Shaping a nanobody against baseplate assembly protein J

The starting design is a 125-residue nanobody modelled against baseplate assembly protein J from Escherichia coli.

Target sequence: MERVADYIAGHTDPITGLIVGQPDGVNVTVFAPESKPVNPRIYISPKTAELKQAITHAINTMFFNEVTPGGALAPSRIIRAVAGVTGLDDFEVRFPTEIQRSENTELLTPGTIEWL

Starting nanobody: QVQLVETGGGLVQPGGSLRLSCTASGFNLIQRRMNWVRQAPGKGLEWLSGIDVVEGKTYYADSVKGRFTISRDNAKNTLYLQMNSLQPDDTAVYFCAKARGAQDDTPHNLDNDIWGQGTQVTVSS

Co-folded model of the target and the binder:
Amino acid sequence: MERVADYIAGHTDPITGLIVGQPDGVNVTVFAPESKPVNPRIYISPKTAELKQAITHAINTMFFNEVTPGGALAPSRIIRAVAGVTGLDDFEVRFPTEIQRSENTELLTPGTIEWL
Amino acid sequence: QVQLVETGGGLVQPGGSLRLSCTASGFNLIQRRMNWVRQAPGKGLEWLSGIDVVEGKTYYADSVKGRFTISRDNAKNTLYLQMNSLQPDDTAVYFCAKARGAQDDTPHNLDNDIWGQGTQVTVSS
């Protein structure tokens, strides 16, 4: 996710009340939070394309539903997402092992999964 | 190498108690559904108890509910079965086992891919 910095030299009429007194040289910017990817390392068996896709989808869905800017992500959330996928013989989430944290200007995002 | 080793079996009088231990090497128990299963002499396998990943929701067969308690110590990577009020028909070889992934929503699961060698429990007066 890229941060887009817009410049608005907004000066508004005091009668309208819209964007009056915006600091000069400072835009009213729509801040997208900076992406902070989490790149899980996951052992699975069997290691099939179908299971990789299902696990990726489950993890992406978990991030979409549960992660907010400035939020934290416990490894247990990833473990539960993987455990919910049918057809696995075995798995282990080997990273992350600690709570992943973000600043209030950041959003934890699903990154690249390293399949073990 | 992946291994499960059960200990704590032995001879006990009716009404007695035993605690079985199962130590895992080569994988973390907290990320797997684990089961206790027994085999009485001349009989088939009987699922007794299971514990789910992470939060550790526990499940029991009706035959042992209230008498047996499954637990684990994640720091020691060890699964336990506390067995109370033992009776002669509890005599069996007791196994711990790792279930294959998330199979279905049924707690009884004999679909295990890693088994320990078993530990003998004998209940006799």

Residues are numbered sequentially along each chain, not by an antibody scheme. Every structure and every shift in binding described here is a computed prediction, unconfirmed by measurement.

All three binding loops touch the target. CDR1 sits against a strand, where N28 hydrogen-bonds to target E92, and Q31 bonds to the backbone of target V93 while resting against target I79, E92 and V93. Its neighbour R32 forms salt bridges with target D90 and E92 and a hydrogen bond to the backbone of target F91. CDR2 meets a helix: V53 touches target A83, V54 lies against target S76 and I79, and E55 pairs with target R80. In CDR3, K98 pairs with target D90, R100 and G101 contact target D89, and A102 touches target A83.

Each round makes mutations in the baseline, the best nanobody so far.

Round 1. F27Y/D52P is predicted to be neutral. The original F27 in CDR1 only grazes target E92, as D52 in CDR2 does target R80, and neither replacement makes a lasting contact. Elsewhere, binder Q31 picks up target F91 and binder Q103 reaches target G84 and T86, while binder N28 loses its hydrogen bond. These shifts may offset one another, and the baseline stays.

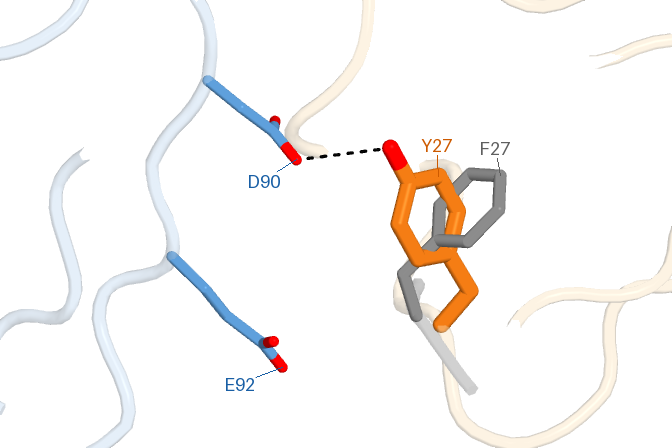
F27Y near target D90 and E92, with the old side chain in gray, the new one in orange and target residues in blue. Throughout, dashed lines are the polar contacts of just the one model drawn; the text follows the consensus of the predictions, so the two can differ.

Round 2. N28T, in CDR1, is expected to make little difference. Asparagine and threonine are both small and polar, and each hydrogen-bonds to target E92, so this looks like an even trade. The baseline keeps N28.

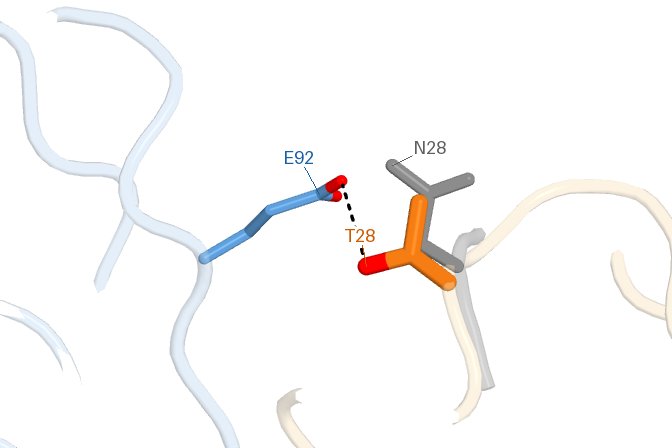
N28T beside target E92.

Round 3. Q31R/R32K/R100Y/G101T is predicted to be strongly deleterious, and the nanobody can no longer be placed reliably on the target. All four original residues grip the target strand, including G101, whose backbone bonds to that of target D89. Added bulk at binder position 31 or 101 might disturb this close fit, but the effects cannot be separated. The set is dropped.

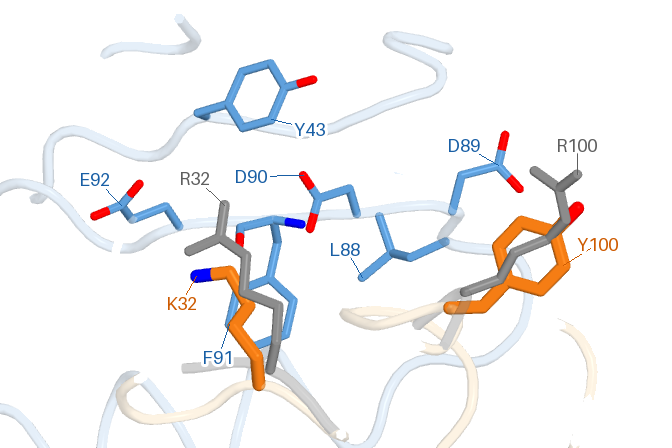
R100Y and R32K laid onto the earlier design's pose, with target Y43 and L88 through E92.

Round 4. I30Y/R32K/K57T/A102V is expected to help. In CDR1, I30 has no steady partner, whereas the tyrosine ring reaches target I79. In CDR3, valine extends alanine's contact with target A83 to target L88, D90 and F91. K32 preserves arginine's salt bridges and hydrogen bond, though not its packing against target E92. Binder position 57 makes no lasting contact either way, and binder N28 gains a backbone hydrogen bond to target E92. Covering more nonpolar surface is a plausible reason for the gain, and all four mutations enter the baseline.

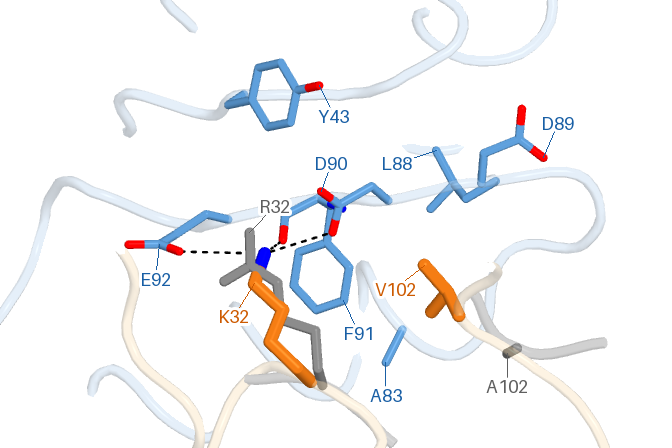
A102V and R32K with target Y43, A83 and L88 through E92.

Round 5. Q103L, in CDR3, is predicted to be deleterious. In the current baseline, the glutamine hydrogen-bonds to target T86 and to the backbone of target A83 and G84, at the end of the helix. Leucine merely leans on target T86. Its side chain cannot form hydrogen bonds, which probably makes it a poor match for this polar spot. Q103 stays.

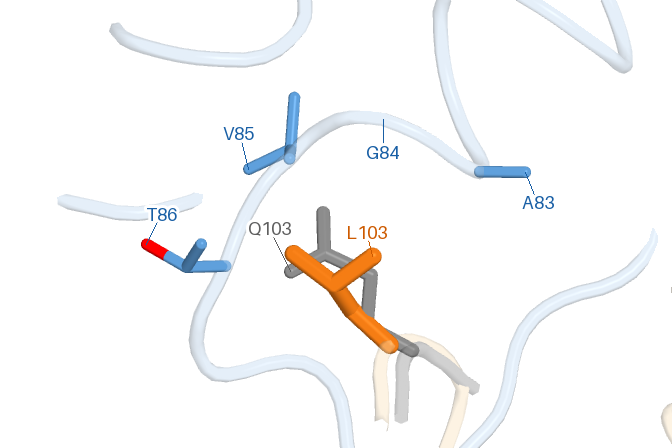
Q103L beside target A83, G84, V85 and T86.

Round 6. The reversion V102A is expected to hurt. Alanine still touches target L88 and F91 but gives up target A83 and D90. This isolates one mutation from round 4 and suggests that valine's two extra methyl groups fill useful space. Valine is retained.

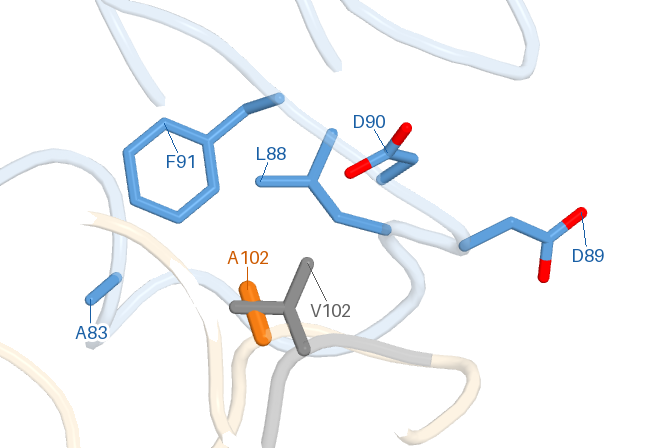
V102A among target A83, L88, D89, D90 and F91.

Round 7. In CDR2, V53L is predicted to be beneficial. Valine only brushes target I79, A83 and F91, while leucine, longer by one carbon, settles against target F91. The extra reach appears to turn a near miss into a hydrophobic contact, and L53 joins the baseline.

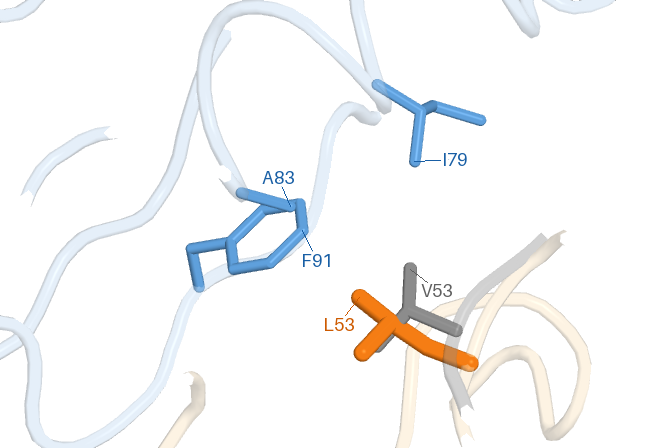
V53L with target I79, A83 and F91.

Round 8. Y30F is predicted to be neutral. Both rings lie against target S76 and I79, which suggests that the tyrosine hydroxyl adds little. Binder Q103 also loses some packing against target G84, at no evident cost. The baseline keeps Y30.

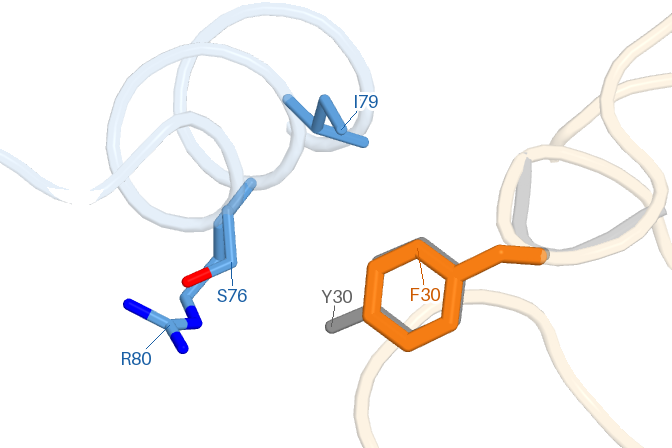
Y30F beside target S76, I79 and R80.

Round 9. Y30L/K98F is expected to hurt badly, leaving no trustworthy model of the complex. The pair removes both the ring lying on target S76 and I79 and the positive charge paired with target D90. Putting phenylalanine beside an acid in place of a salt bridge is a likely problem, although the loss of the tyrosine may also matter. Neither mutation is kept.

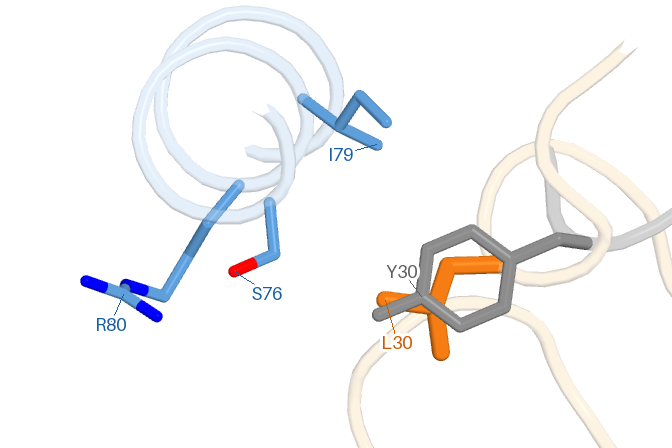
Y30L with target S76, I79 and R80.

Round 10. N28T/H108G is predicted to be beneficial. T28 keeps asparagine's backbone hydrogen bond to target E92 and adds one from its side chain. Position 108, in CDR3, has no steady target contact as either residue. Meanwhile, binder Y30 loses its packing against target S76, and binder Q103 against target G84. The added bond may help, but N28T alone is neutral in round 2, and the glycine could act through loop shape in a way the contacts do not show. Both mutations are carried forward.

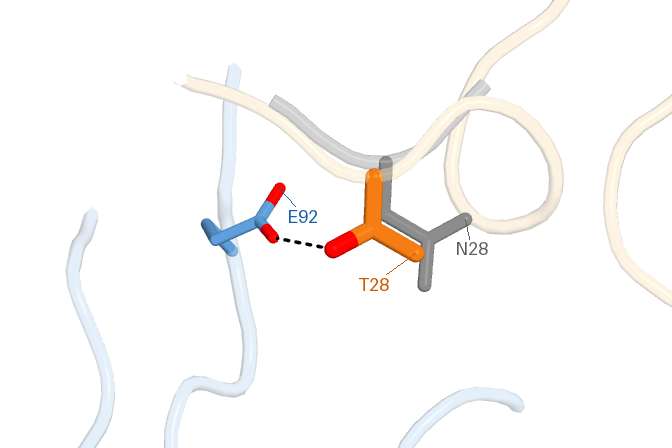
N28T next to target E92.

Round 11. E55D, in CDR2, is predicted to be strongly deleterious, and the nanobody's placement becomes uncertain. Glutamate forms a salt bridge with target R80. Aspartate has the same charge on a side chain one carbon shorter, so the likely lesson is that this pairing depends on reach as well as charge. E55 stays.

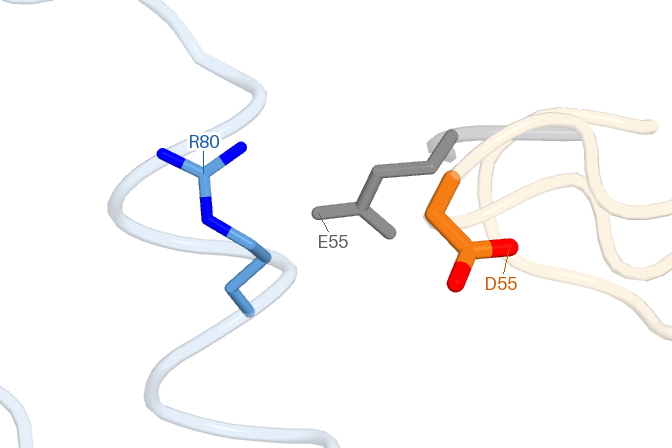
E55D laid onto the earlier design's pose, with target R80.

Round 12. Q31V/Q103T is expected to hurt severely, with no dependable bound arrangement emerging. Both glutamines hydrogen-bond to the target backbone, Q31 at target V93 and Q103 at target A83 and G84. Valine has no polar side-chain group, and threonine may be too short to stand in. How the damage divides between them is unknown, and both glutamines remain.

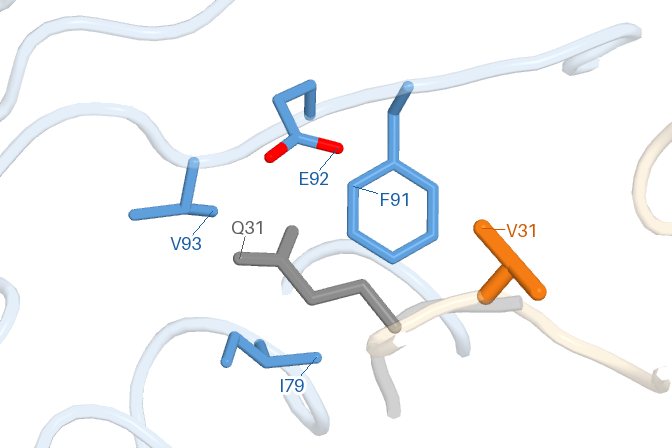
Q31V laid onto the earlier design's pose, with target I79, F91, E92 and V93.

Round 13. T28I is expected neither to help nor to hurt. Isoleucine keeps the backbone hydrogen bond to target E92 and replaces threonine's side-chain bond with packing against the same residue. The side-chain bond therefore seems replaceable. T28 remains in the baseline.

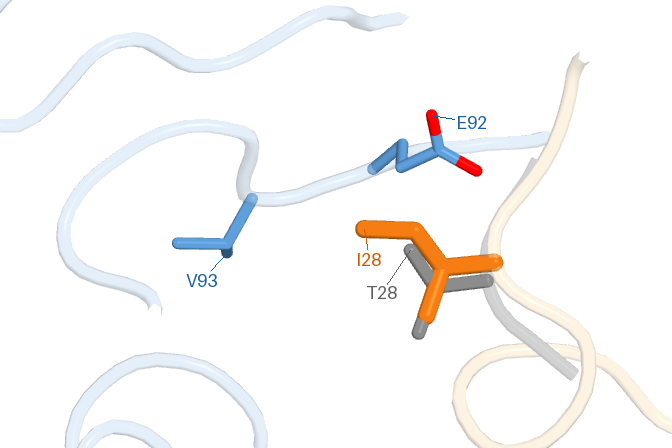
T28I beside target E92 and V93.

Round 14. Q103G is predicted to be deleterious. The hydrogen bonds to the backbone of target A83 and G84 disappear, leaving only a faint touch on target A83. Since both leucine and glycine fall short here, glutamine's amide is probably what counts. The mutation is discarded.

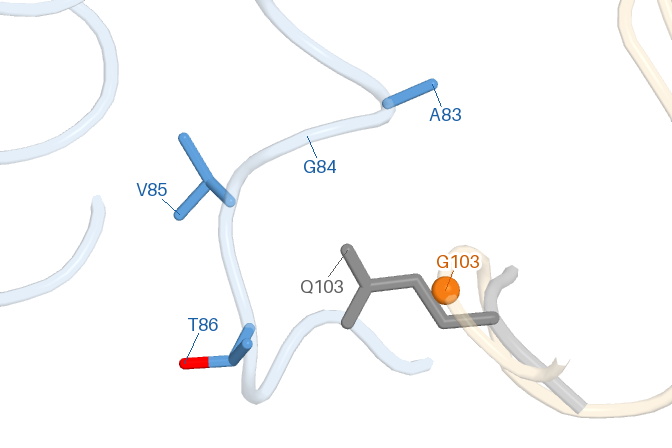
Q103G with target A83, G84, V85 and T86.

Round 15. G26R/Y30S/K32G/E55L is predicted to be highly deleterious, and no convincing complex forms in the model. The set removes the ring on target I79 and the salt bridges from binder K32 and E55. It also puts a positive charge near target R94, which binder G26 just skims. Any of these could contribute, and the baseline is unchanged.

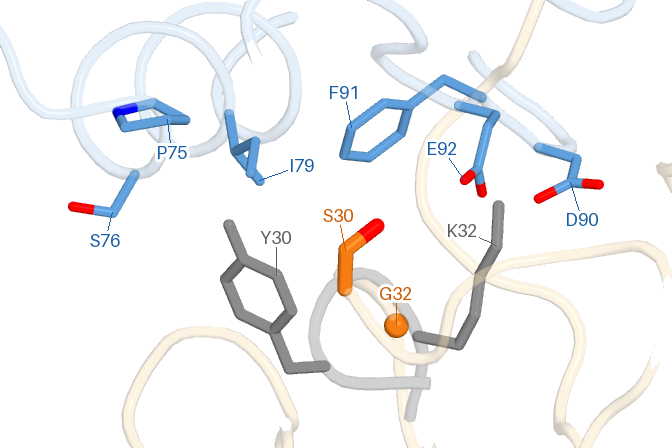
K32G and Y30S laid onto the earlier design's pose, with target P75, S76, I79, D90, F91 and E92.

The best design is the baseline from round 10, carrying N28T/I30Y/R32K/V53L/K57T/A102V/H108G. It is predicted to be a large improvement on the start, and its interface is modelled with confidence.

Final nanobody: QVQLVETGGGLVQPGGSLRLSCTASGFTLYQKRMNWVRQAPGKGLEWLSGIDLVEGTTYYADSVKGRFTISRDNAKNTLYLQMNSLQPDDTAVYFCAKARGVQDDTPGNLDNDIWGQGTQVTVSS

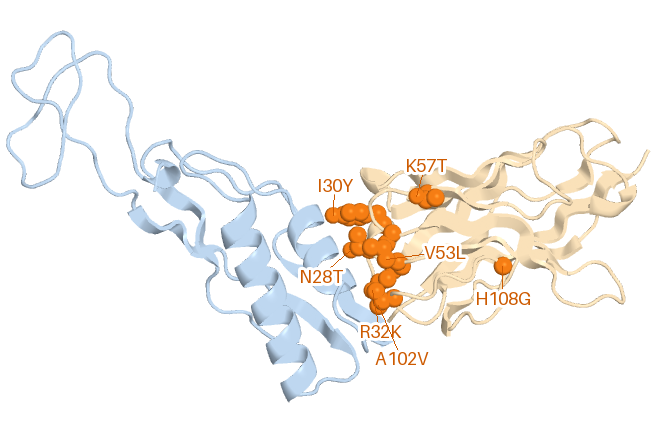
The final complex, with the target in pale blue, the binder in pale orange and side chains that differ from the start as orange spheres.

What does this target want from a binder? The predictions favor matching its charges: lysine at binder position 32 for target D90 and E92 (arginine makes the same bridges), lysine at binder position 98 for target D90, and a full-length glutamate at binder position 55 for target R80. They also favor hydrogen bonds to the target backbone, supplied by the binder's Q31 and Q103 side chains and its G101 main chain.

Over the nonpolar patch formed by target I79, A83, L88 and F91, the favored binder has an aromatic ring at 30, valine at 102 and leucine at 53 beside the original V54, although the leucine's contact is not a steady feature of the final model. Binder position 28 is more forgiving, accepting asparagine, threonine or isoleucine. The predictions argue against shortening binder E55 or V102, removing the amide of binder Q103, or replacing several of the binder's anchoring residues at once.